A binder for this site on an acetyltransferase had to cover greasy side chains set among charged ones. A target helix presented isoleucine and leucine between a glutamate and two arginines, while a nearby loop offered an aspartate, a tyrosine ring and backbone groups able to form hydrogen bonds.

Target sequence: MPPSQIAEREAIIRRLFCKTKERFLLEQPFYCDYGYNIEIGENFYANMNCVILDEAKVTFGDNVFIAPSCGFYTAGHPLDVEQRNRGLEYARPIRVGNNVWIGAQVCVLPGVTIGDNTVIGAGSVVNRDIPANVIAAGNPCRVIREITEEDKTKYLL

Starting minibinder, 87 residues: PLVEERRVRFPITRPPHEYLRAVQESLERAFRDGDFMVAKAGPPEDGRLTVRVTYDVPEEIRDDDEAREELAEAIEEVAREAAARLN

The predicted pose of the binder on its target:
């Protein structure tokens, strides 16, 4: 994105989202259903191809970094065939805490809360709450380990 | 920067997200230097979808009310044509 378009994109996002802070950047393309159910914190960054289906609220804390091609999906359909064929849908909010790094091609499913300071490994399907201060990955996403002081010298998952 | 929003309502026969993508792509083709975001104003009602097109007003026309309305009307026409092609 050319520098002359950064301010214009920011203004559009401020109008589109429920709540923003002072510094943020969403790379294009970006897709959402409504926009007005999305809240982002300070220093929010999302790389290209982010999709947020905000039928219910999607809230991000401060210093959240989202790698390319991530999806945050608050809406789903019933598992029951008859209910689904009638067009029934549900929505459950998604909450992402502060200082979270979400790797590329991560899917976050309805109703999930991701705790502060957590890293989600690339390619994960997050179908349950993830506690704070961990590295979690996989499909389904599971806690691999806690983040510790030893990680100050590590640069790879 | 000056940001404006135009609401555009049209009939649908497909899932709403297909219209959001189609309208977005058509606007980008029609207005090469424009910046647009297309979202729903609400759930579909009576077989129609209302979209919100949020866009940056070019600096050259920010003080020209007639040009701004002409841009908004052009955006609306592009959105309706994109939706019609899907139906």
């Amino acid at each position: 994105m050319p520098p002359s378009q950064i301010a214009e994109r920011e203004a559009i996002i401020r109008r589109l989202f429920c709540k923003t802070k002072e510094r943020f950047l969403l790379e294009q393309p970006f897709y959402c259903d409504y926009g007005y159910n999305i809240e982002i914190g300070e220093n929010f960054y999302a790389n290209m191809n982010c999709v947020i289906l905000d039928e219910a609220k999607v809230t991000f804390g401060d210093n959240v970094f989202i790698a390319p091609s991530c999806g945050f999906y608050t809406a789903g359909h019933p598992l029951d065939v008859e209910q689904r064929n009638r067009g029934l849908e549900y929505a459950r909010p998604i909450r992402v805490g502060n200082n979270v790094w979400i790797g590329a091609q991560v899917c976050v499913l309805p109703g999930v809360t991701i705790g502060d300071n957590t890293v989600i490994g690339a390619g994960s399907v997050v179908n349950r709450d993830i506690p704070a201060n961990v590295i979690a990955a996989g499909n389904p996403c599971r806690v691999i380990r806690e983040i510790t002081e030893e990680d100050k010298t590590k640069y790879l998952l | 920067p000056l940001v404006e929003e135009r609401r555009v309502r049209f009939p649908i026969t497909r899932p709403p997200h297909e219209y959001l993508r189609a309208v977005q792509e058509s606007l980008e083709r029609a207005f090469r230097d424009g910046d647009f975001m297309v979202a729903k104003a609400g759930p579909p009602e009576d077989g129609r979808l209302t979209v919100r097109v949020t866009y940056d007003v070019p600096e050259e026309i920010r003080d020209d009310d007639e040009a701004r309305e002409e841009l908004a009307e052009a955006i609306e026409e592009v959105a309706r044509e994109a939706a019609a092609r899907l139906n």

All structures and binding outcomes here were computed, and none was checked by experiment.

In the starting model, binder P1, V3, D35, M37, T54 and D56 lay along the target helix, and binder A39, K40 and R52 met the loop at target D33 and Y34. Each round made one or two swaps in the template, the best design up to that point.

The first round was A39I/T54W, and predicted affinity fell far below the template's. Binder A39, on strand 2, had rested against target Y34, and T54, on strand 3, against target I12 and R15. The variant could not be placed reliably. Either larger side chain might have crowded the interface.

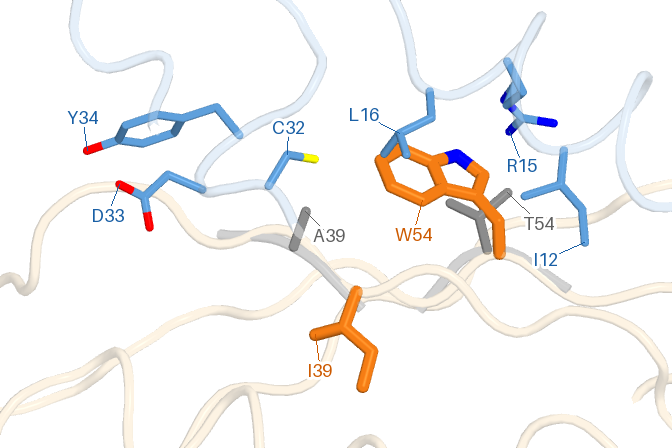
A39I/T54W laid onto the template's pose, with old side chains gray, new ones orange and target residues, including I12, R15 and Y34, blue. These views use one predicted model apiece and draw its polar contacts as dashes; a bond that most other predictions lack is treated as absent in the text.

L20K/A39M was expected to weaken binding greatly. Binder L20, on helix 1, had only grazed target C32 and D33, while A39 again became a larger residue beside target Y34. No dependable complex emerged, and the effects of added charge and added bulk could not be separated.

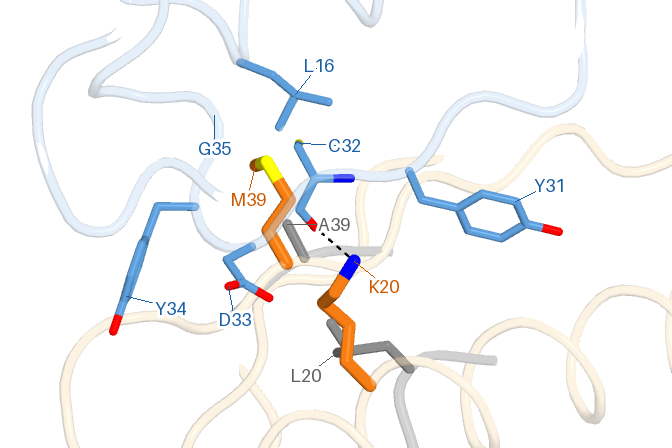
L20K/A39M near target C32, D33 and Y34.

With R52N, the binder was predicted to engage the target much less readily. Binder R52, on strand 3, had hydrogen-bonded to the backbone of target Y34, and the variant's placement was uncertain. Asparagine can also donate hydrogen bonds, but was probably too short to span the gap.

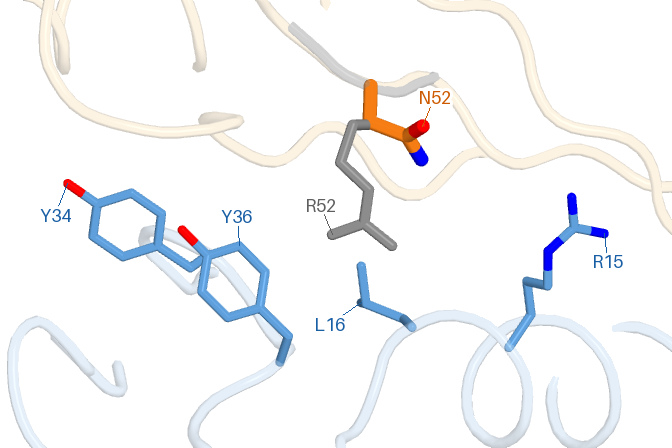
R52N laid onto the template's pose near target Y34 and Y36.

Following P1M, modelled binding was about as strong as before, and the template kept proline. At the binder's N-terminus, both residues lay against target A7, E8 and A11, so the longer side chain found no new partner.

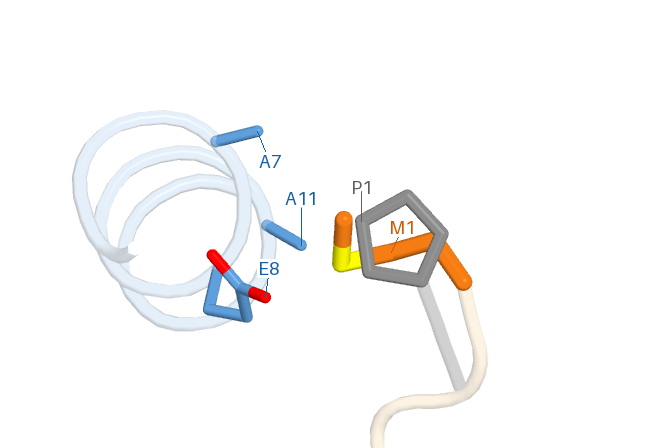
P1M beside target A7, E8 and A11.

For predicted binding, E5M was very harmful. Binder E5, on strand 1, had only brushed target R15, yet the variant had no trustworthy bound arrangement. So light a contact explained little, although attraction between opposite charges could have mattered at a distance.

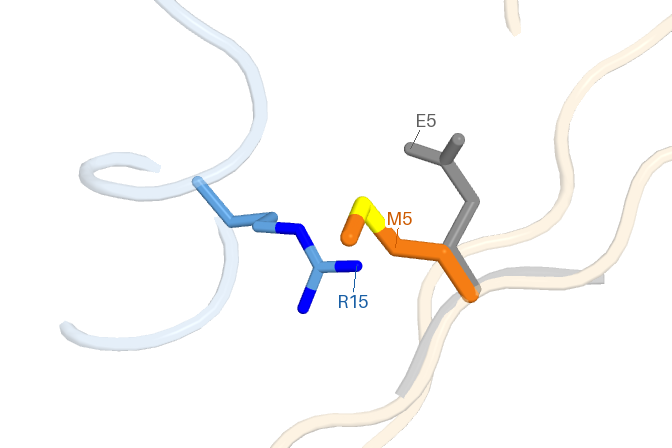
E5M laid onto the template's pose near target R15.

Next came A39L, which sharply lowered computed affinity. Alanine's methyl group had sat against target Y34, and with leucine the binder could not be positioned with confidence. This single swap suggested room for only a small side chain, consistent with both earlier pairs that enlarged it.

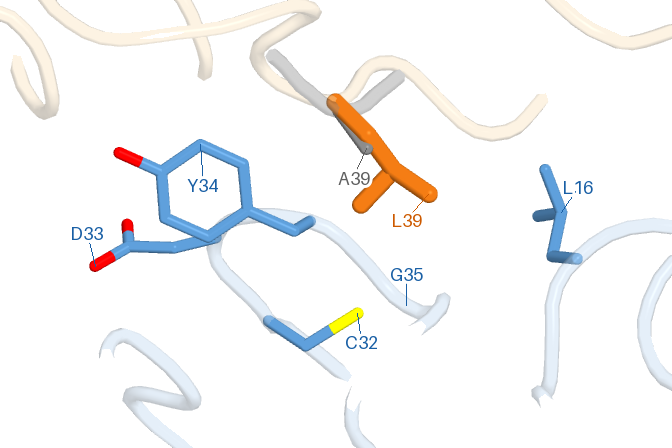
A39L beside target L16, D33 and Y34.

D35A was expected to strengthen binding, and it entered the template. In a binder loop, D35 had formed a salt bridge with target R9 and touched target I12, whereas alanine simply leaned on R9. Elsewhere, binder R21 gained contact with target Y31, binder G34 made a backbone hydrogen bond to target Q5, and binder M37 lost touch with R9. The new contacts, or the removal of a charge from beside greasy I12, may have outweighed the salt bridge.

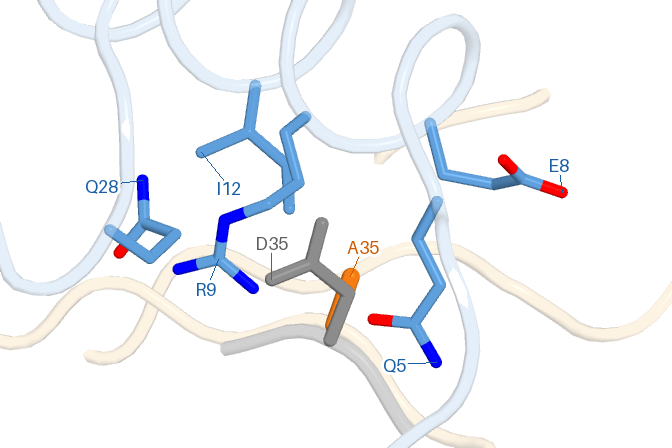
D35A among target Q5, R9 and I12.

Carrying V3M, the binder was modelled as binding far less readily. Binder V3, on strand 1, had nestled among target A11, I12 and R15 and made a backbone hydrogen bond to R15. The variant gave no credible complex, perhaps because the longer side chain pushed the strand away.

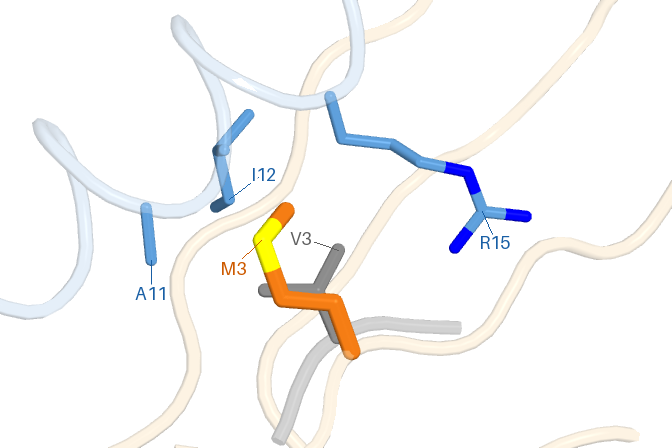
V3M laid onto the template's pose by target A11, I12 and R15.

After P43W, predicted binding was weaker. Binder P43, in a loop, had skimmed target Y34, while tryptophan reached target E89. That new contact apparently did not repay the change, possibly because proline had helped hold the loop's shape.

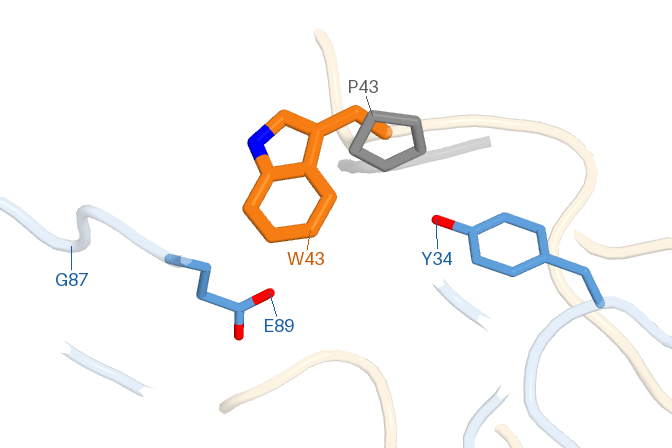
P43W with target Y34, G87 and E89.

Q24R/D56A did severe harm to computed binding. Binder Q24, on helix 1, had lightly touched target Y31, and D56, on strand 3, had lain against the like-charged target E8. With no reliable structure for the variant, this round could not assign the loss to either swap.

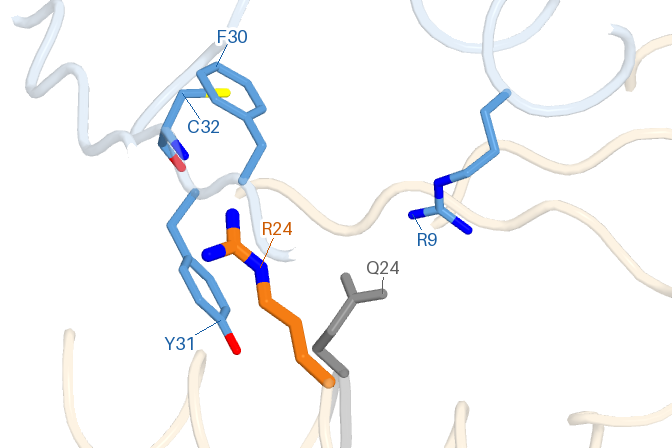
Q24R laid onto the template's pose near target F30, Y31 and C32.

With E25L/R52V, predicted affinity dropped far below the template's. Binder E25, on helix 1, had made marginal contact with target Y31, and the variant's position was unresolved. Valine's side chain could not replace the hydrogen bond from R52 to target Y34, a plausible cause, though E25L may have contributed.

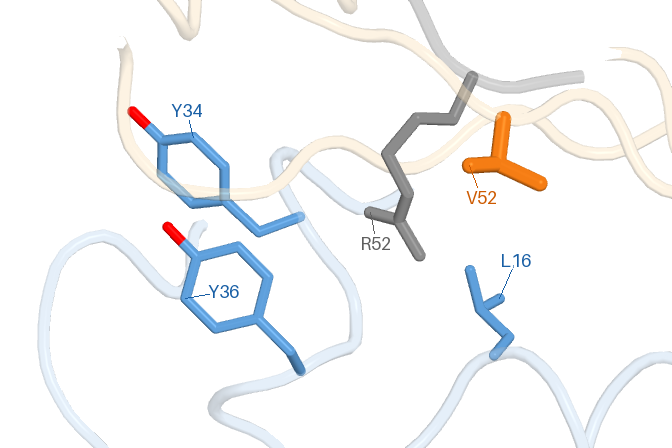
R52V near target L16, Y34 and Y36.

R52F was expected to weaken binding markedly. Phenylalanine supplied bulk but no side-chain donor for the backbone of target Y34, and no convincing complex formed. Together with the asparagine result, this suggested that the position needed both reach and hydrogen bonding.

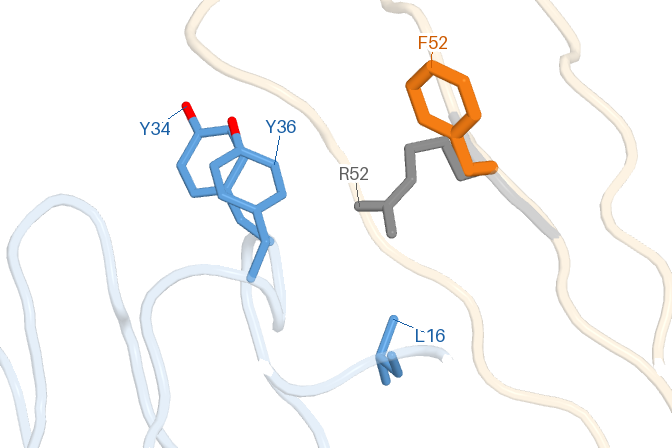
R52F laid onto the template's pose near target L16, Y34 and Y36.

With V3L, the binder was predicted to bind much less readily. Valine's fit among target A11, I12 and R15 gave way to an uncertain placement. Leucine and methionine are both hydrophobic, so what counted was probably valine's compact, beta-branched shape, which also suits a strand.

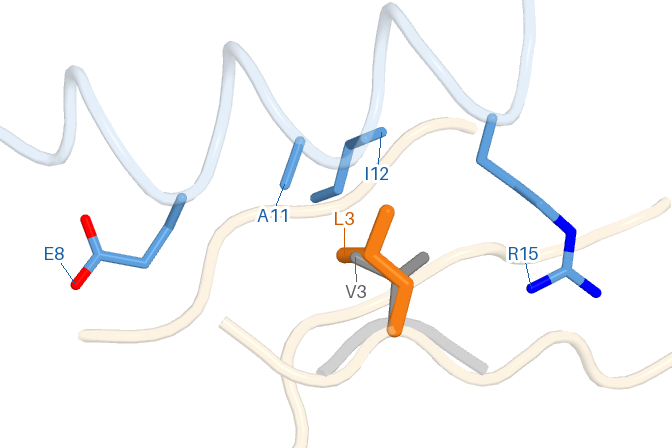
V3L laid onto the template's pose by target A11, I12 and R15.

Following G34I/T54L, modelled binding was stronger, and both swaps were carried forward. Binder L54 kept threonine's contacts with target I12 and R15 and added L16. In the binder loop, I34 lost glycine's backbone hydrogen bond to target Q5 and scarcely met that residue. Fuller coverage of the greasy patch seemed the likelier explanation, but neither swap was tested alone.

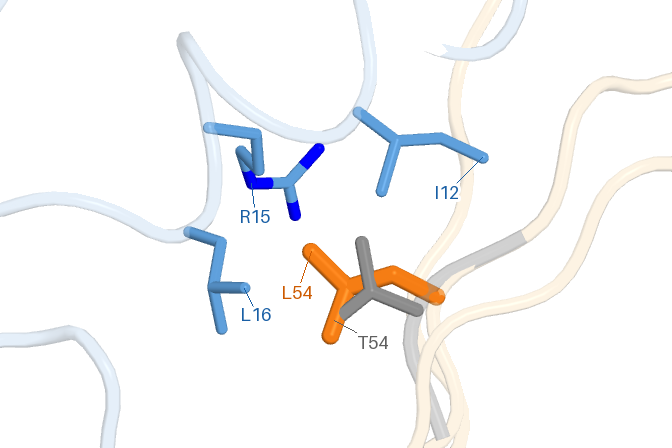
T54L against target I12, R15 and L16.

For predicted binding, P1G/M37V was harmful. Glycine held none of proline's contacts with target A7, E8 and A11 steadily. On strand 2, V37 retained target I12 and L16 but fell short of F30, which methionine had reached. Binder R32 gained a backbone hydrogen bond to target Q5, apparently too little to offset the packing lost at one or both positions.

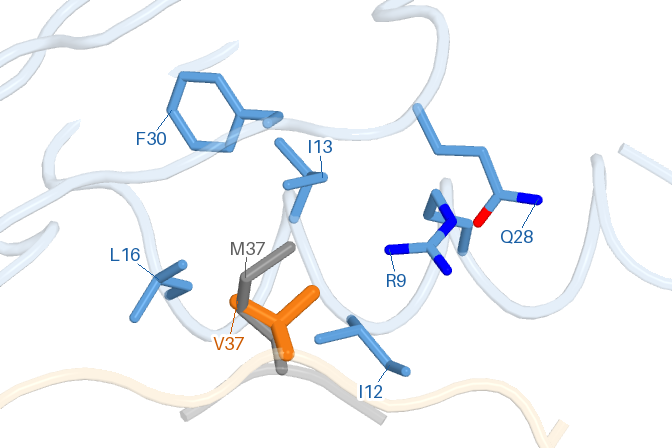
M37V near target I12, L16 and F30.

Next came G42I/R52F, which lowered computed affinity steeply. Binder G42, in a loop, had just grazed target Y34, and the variant could not be seated reliably. R52F had already been very damaging alone, so the effect of G42I remained unknown.

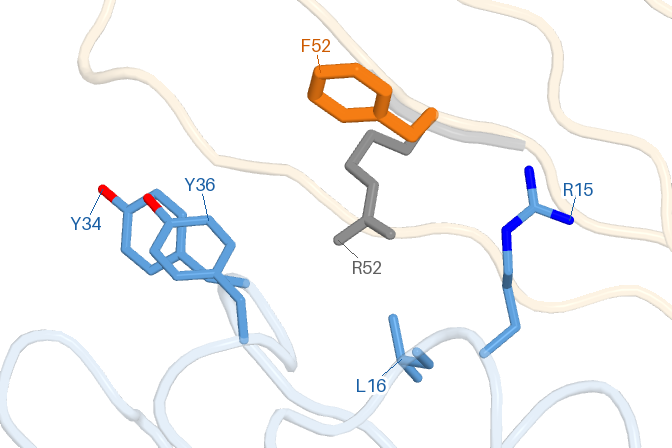
R52F laid onto the template's pose near target R15, Y34 and Y36.

D56A was expected to strengthen binding, and it joined the template. Alanine still lay against target E8 but no longer set a negative charge beside it, which probably relieved repulsion. This pointed to Q24R as the problem in the earlier pair, although the template had changed in between.

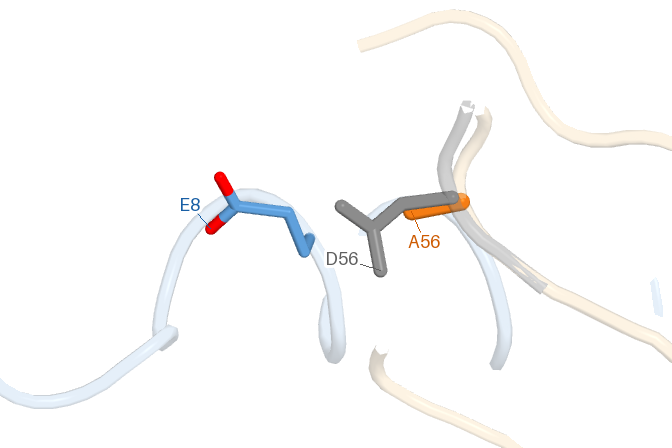
D56A beside target E8.

With I34S, the binder was predicted to bind about as before, and the template kept isoleucine. Serine brushed target Q5 and E8, where isoleucine had brushed only Q5. Isoleucine's bulk thus seemed dispensable, indirectly supporting T54L as the source of the earlier gain.

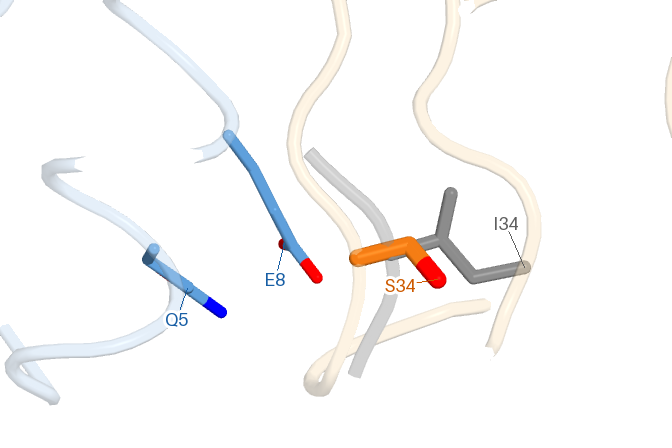
I34S near target Q5 and E8.

The best design overall carried G34I/D35A/T54L/D56A. Its interface was modelled with confidence, and its predicted binding ranked far above that of the start.

Final sequence: PLVEERRVRFPITRPPHEYLRAVQESLERAFRDIAFMVAKAGPPEDGRLTVRVLYAVPEEIRDDDEAREELAEAIEEVAREAAARLN

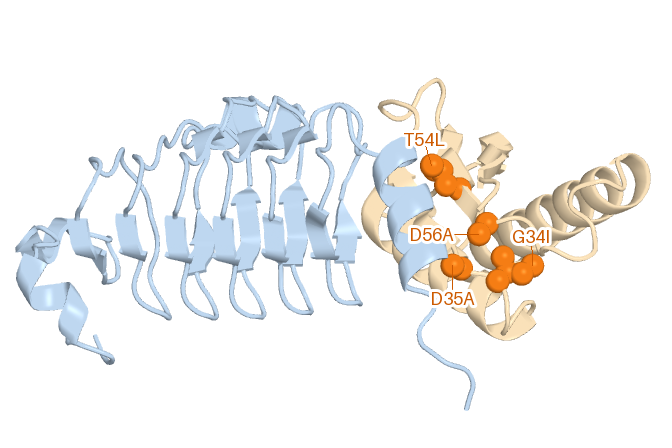
The final complex, with the target pale blue, the binder pale orange and side chains that differ from the start as orange spheres.

Along the target helix, the predictions favored nonpolar side chains of closely matched size. Binder position 3 called for compact valine, and the best design covered target I12 and L16 with L54 and with M37, which was long enough to reach target F30 too. Proline and methionine served about equally at binder position 1, as did isoleucine and serine at 34. Alanine was preferred to aspartate at binder 56, facing target E8, and at 35, even at the price of a salt bridge. In the final model, A35 rested on target Q5, to which the binder's own D33 made a backbone hydrogen bond.

At the target loop, the predictions favored small A39 against target Y34 and long, hydrogen-bonding R52 at its backbone. Binder K40, never varied, held target D33 through a salt bridge and a bond between backbones. They argued against enlarging binder positions 3 or 39, replacing R52, or assuming that lightly touching residues such as binder E5 and P43 were free to change.